Engineer: The target is a DUF4760 domain-containing protein from Pseudomonadota: MIDDETLRLWEFGSYLVTVVGLPLAAFALWRESRAERENERKEIEQRDEETYLRLSEQYTEFVRDVLAYPELGLHPRLPAPSGLDADQAARRLLFFEMLIALFERAYILLYEEASDPQGARRWQSWADTMQQWCAREDFRDALPGLLVGEDPAFSTYILGLRVPSAATRTSG

The starting nanobody, numbered sequentially along its chain, is: QVQLQESGGGLVQPGGSLRLSCAASGTDLSLNFMGWYRQAPGKERELVASIWSDGTTDYAESVEGRFTISRDNVKNTLYLQMNSLKPEDTAMYYCRDILRNSWGQGTQVTVSS

Analyst: Every structure and binding effect here is a computer prediction, not a measurement.

Engineer: What does L99→S do in the binder's CDR3?

Analyst: Predicted affinity rises. Serine keeps the backbone hydrogen bonds to target W123 and Y157 but gives up leucine's contact with A127 and L161, and binder F33 also leaves L161. Those losses don't explain the gain, but this becomes the best design so far.

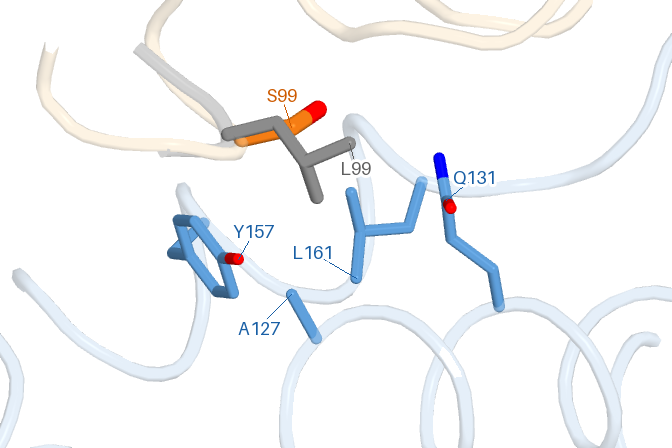
L99→S beside target A127, Q131, Y157 and L161, with the old side chain gray, the new one orange and target residues blue. Here and below, any dashes link polar atoms that lie close in one sampled model; the text follows the consensus of the predictions, so the two can differ.

Engineer: With that serine in place, what about I98→W next door?

Analyst: Computed binding goes down sharply, and the nanobody has no reliable docked position. Isoleucine lies against target Y157 while its backbone hydrogen-bonds to Y111. Tryptophan may be too bulky for that space.

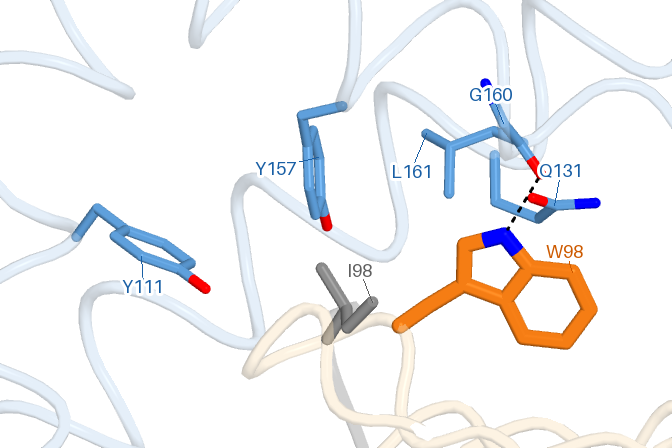
I98→W near target Y111, Y157 and L161.

Engineer: And D54→M/I98→V, spanning CDR2 and CDR3?

Analyst: This candidate underperforms badly in silico, and its placement is uncertain. Binder D54 normally pairs backbones with target R162 and touches P164. Methionine removes a charge there while valine shortens the side chain facing Y157, so either could be responsible.

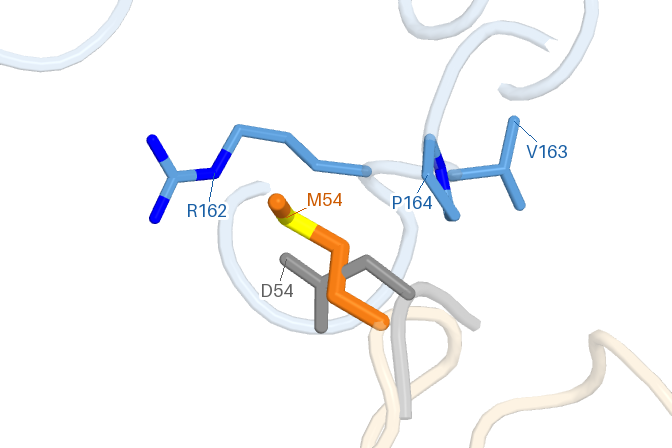
D54→M beside target R162, V163 and P164.

Engineer: How does S53→Y/D54→M fare?

Analyst: Predicted affinity falls steeply, again without a trustworthy pose. Binder S53 sits against target L161 and hydrogen-bonds to the backbone of G160, where a ring could be crowded. However, D54→M appears in both of these candidates, so tyrosine can't be singled out.

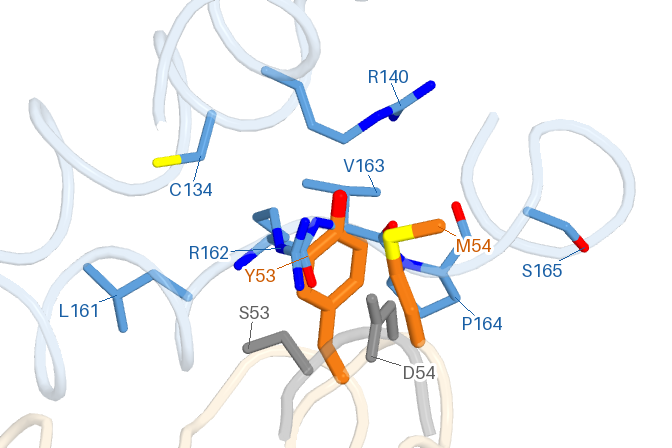
S53→Y/D54→M overlaid on the earlier design's pose, near target L161, R162, V163 and P164.

Engineer: What happens with F33→Y/R100→Y, in CDR1 and CDR3?

Analyst: Computed binding goes up. Binder Y33 still rests on target Y157 and G160, though no longer on T156. At 100, arginine's salt bridge to target D128 becomes a hydrogen bond, and tyrosine covers A127 as well as Q124. A ring with a polar tip plausibly suits that partly polar helix face, though the changes' contributions can't be separated. Both carry forward.

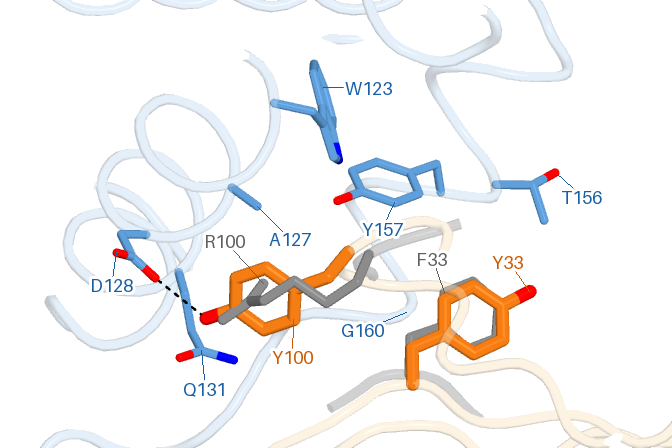
F33→Y/R100→Y with target A127, D128, Y157 and G160.

Engineer: Back at binder position 99, what about S99→R?

Analyst: It outperforms the best design so far in silico and takes its place. Arginine retains the backbone bonds to target W123 and Y157, lies along Q131 and L161, and hydrogen-bonds to Q131. Nearby, binder L31 gains contact with target V163, Y33 with L161, and S53 bonds to Q131. A long side chain with a polar end seems to knit this patch together.

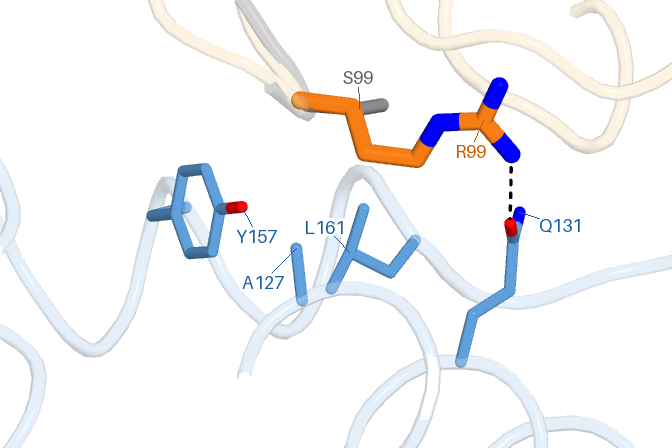
S99→R among target A127, Q131, Y157 and L161.

Engineer: From there, Y33→Q/R99→F?

Analyst: Predicted affinity decreases greatly, and the nanobody shifts. Glutamine makes no lasting contact where tyrosine covered target Y157, G160 and L161. Phenylalanine keeps the backbone bonds and touches A127, Q131, Y157 and L161, but cannot reproduce arginine's hydrogen bond to Q131. Binder L31, W52 and S53 lose interactions too, and either change could be the cause.

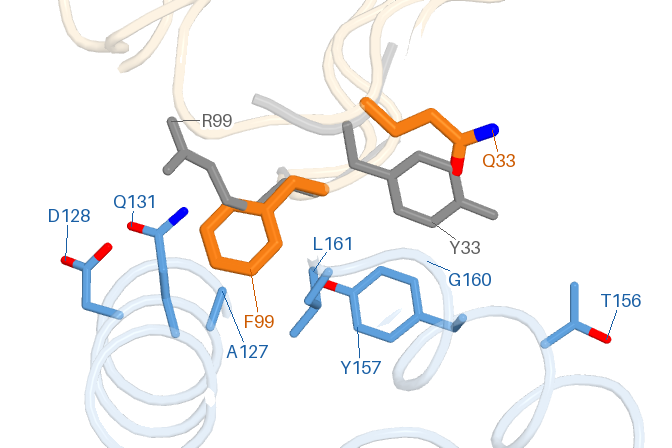
Y33→Q/R99→F near target Q131, Y157, G160 and L161.

Engineer: What about Y100→F/N101→S in CDR3?

Analyst: Computed binding drops a long way, with no dependable pose to inspect. Phenylalanine lacks the hydroxyl that can bond to target D128. Serine is shorter than binder N101, which touches target Y111 and bonds to its backbone. Either polar link might matter.

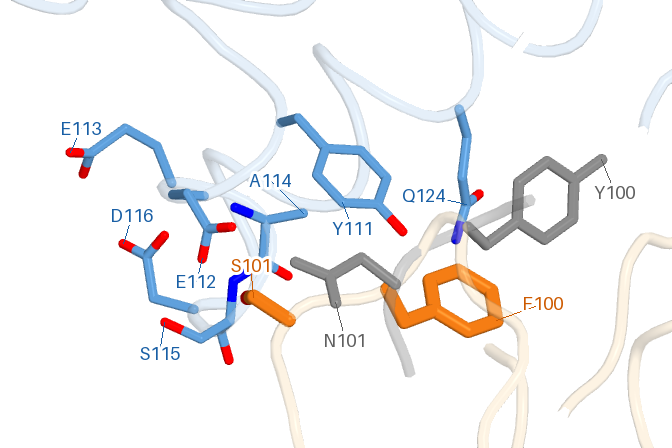
Y100→F/N101→S superimposed on the earlier design's pose, near target Y111, A114 and Q124.

Engineer: And L31→Y in CDR1?

Analyst: Predicted affinity is essentially unchanged. Tyrosine preserves the backbone bond to target Q131 and the contact with V163, and extends to P164 and A167. The extra contact brings no clear benefit, so leucine stays.

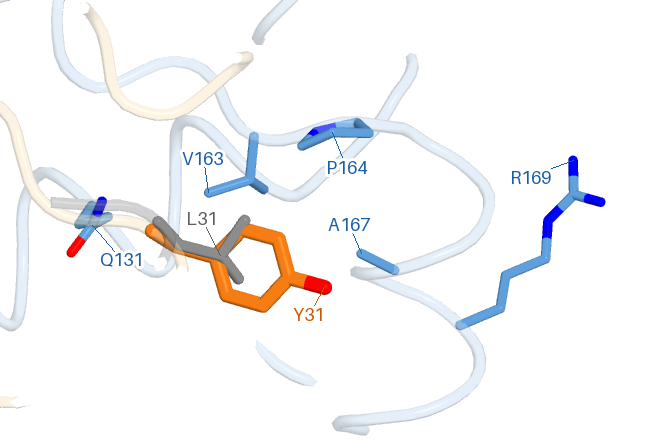
L31→Y beside target Q131, V163, P164 and A167.

Engineer: What does I98→G do?

Analyst: It underperforms by a wide margin in silico. The backbone bond to target Y111 survives, but the side chain against Y157 is gone. Binder Y33 also loses Y157 and G160, and L31 its bond to Q131. Taken with the tryptophan result, this suggests a space that needs filling with something of isoleucine's size and shape.

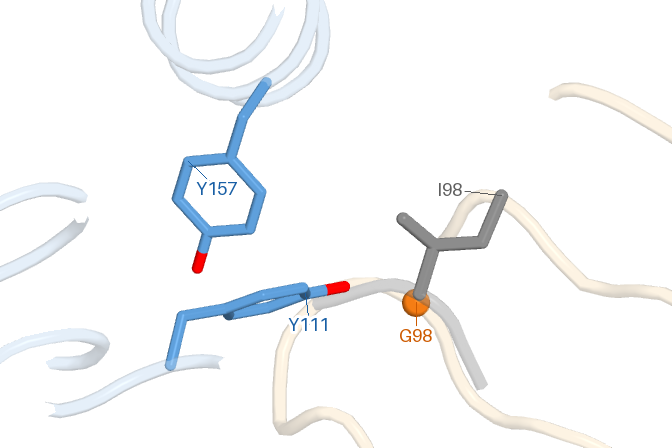
I98→G with target Y111 and Y157.

Engineer: How about Y33→N/Y100→V?

Analyst: Predicted affinity falls heavily. Asparagine hydrogen-bonds to the backbone of target G160 but abandons Y157 and L161. Valine only grazes the surface around Q124 and A127, with no bond to D128. Binder R99 picks up a salt bridge to D128, while L31, W52 and S53 lose interactions. Shrinking both rings probably leaves too much uncovered, though their shares are unknown.

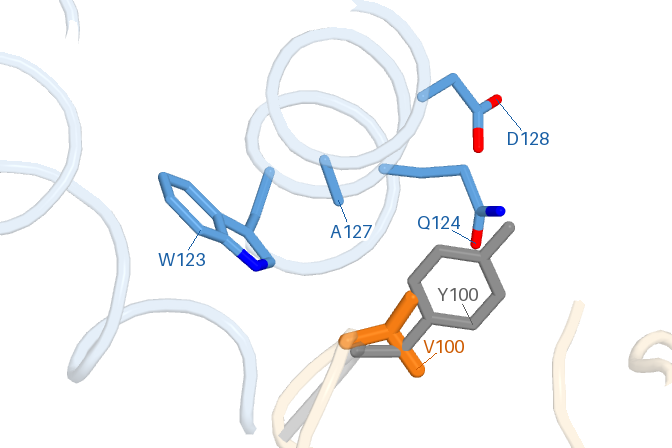
Y100→V facing target W123, Q124, A127 and D128.

Engineer: And Y100→E alone?

Analyst: Computed binding goes down substantially. Glutamate puts a negative charge beside target D128 and loses tyrosine's hydrogen bond and its contact with Q124 and A127. Repulsion and lost coverage likely both contribute. Binder R99 gains A127 and a salt bridge to D128, but L31 and Y33 slip off V163 and L161, respectively.

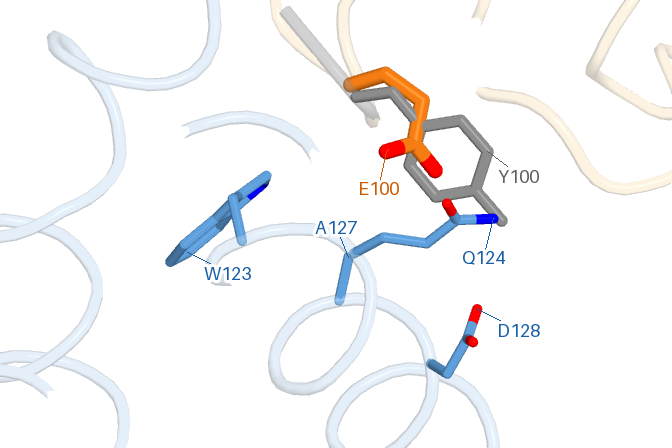
Y100→E near target W123, Q124, A127 and D128.

Engineer: What about R96→F, at the base of CDR3?

Analyst: Predicted affinity decreases markedly. Arginine both leans on target Y111 and hydrogen-bonds to it, whereas phenylalanine merely brushes it. Reach and a hydrogen-bond donor appear more useful here than an aromatic ring.

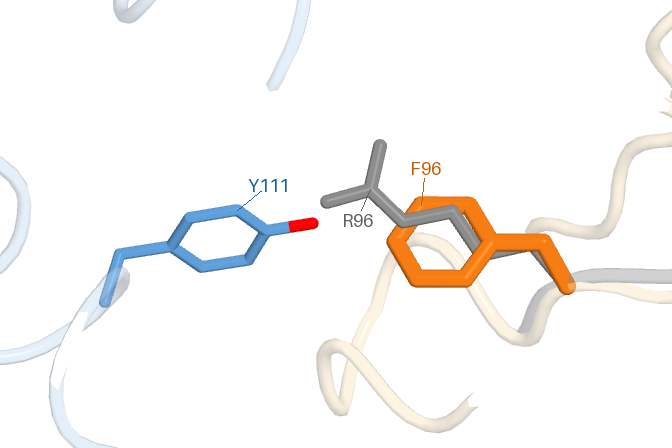
R96→F next to target Y111.

Engineer: And R96→L/N101→D?

Analyst: The candidate strongly underperforms in silico, and where it sits is unclear. Both original residues hydrogen-bond to target Y111. Leucine's side chain cannot do that, and aspartate replaces asparagine's donor with a negative charge near target E112. Both are plausible causes.

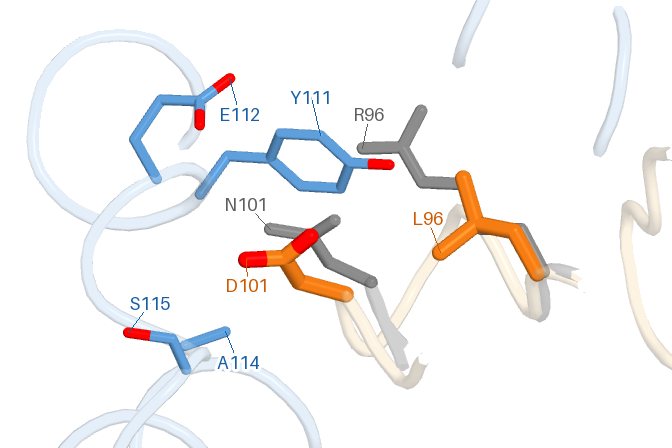
R96→L/N101→D laid over the earlier design's pose, near target Y111, E112, A114 and S115.

Engineer: What comes of S53→Q/I98→S?

Analyst: Predicted affinity falls far below that of the best design so far. Glutamine loses serine's hydrogen bonds to target Q131 and G160 and its contact with L161, only skimming V163 and P164. Serine at 98 hardly reaches target Y111 or Y157, and binder L31 and Y33 lose contacts too. This fits the glycine result, although either change could contribute.

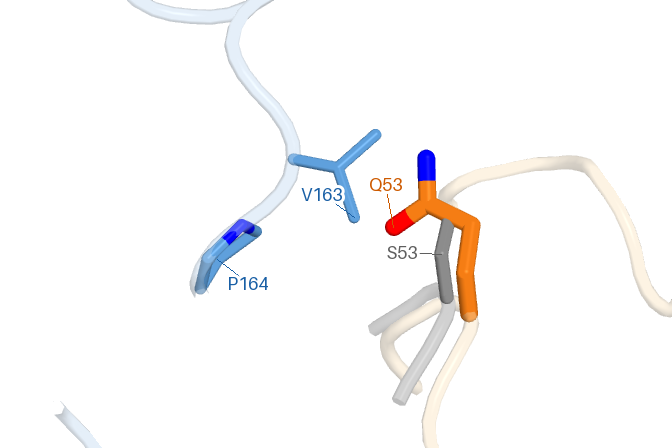
S53→Q near target V163 and P164, with the old binder overlaid on the new pose.

Engineer: Which design comes out best overall?

Analyst: The one carrying F33→Y/L99→R/R100→Y relative to the start. Its predicted affinity is far higher, and its interface is modelled with confidence: QVQLQESGGGLVQPGGSLRLSCAASGTDLSLNYMGWYRQAPGKERELVASIWSDGTTDYAESVEGRFTISRDNVKNTLYLQMNSLKPEDTAMYYCRDIRYNSWGQGTQVTVSS

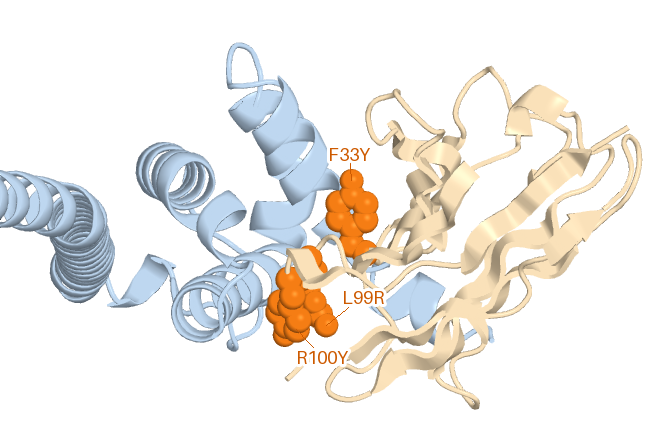
The final complex, with the target pale blue, the binder pale orange and side chains that differ from the start as orange spheres.

Engineer: So what does this target want from a binder?

Analyst: The predictions favor a CDR3 that combines close fit with hydrogen bonding: a long donor such as R96 at target Y111, the medium-sized hydrophobic I98 against Y157, and R99 reaching Q131 and L161 while its backbone binds W123 and Y157. They also favor tyrosine at binder 100, covering target Q124 and A127 and bonding to D128.

With evidence only from paired changes, they favor a ring at binder 33 over target Y157, G160 and L161, small polar S53 at G160, D54 alongside R162, and N101 at the backbone of Y111. Binder W52 touches target L159 and G160 but is untested, and position 31 accepts leucine or tyrosine.

They disfavor much larger or smaller side chains at binder 98, a negative charge facing target D128, and trading away the hydrogen-bond donors around target Y111.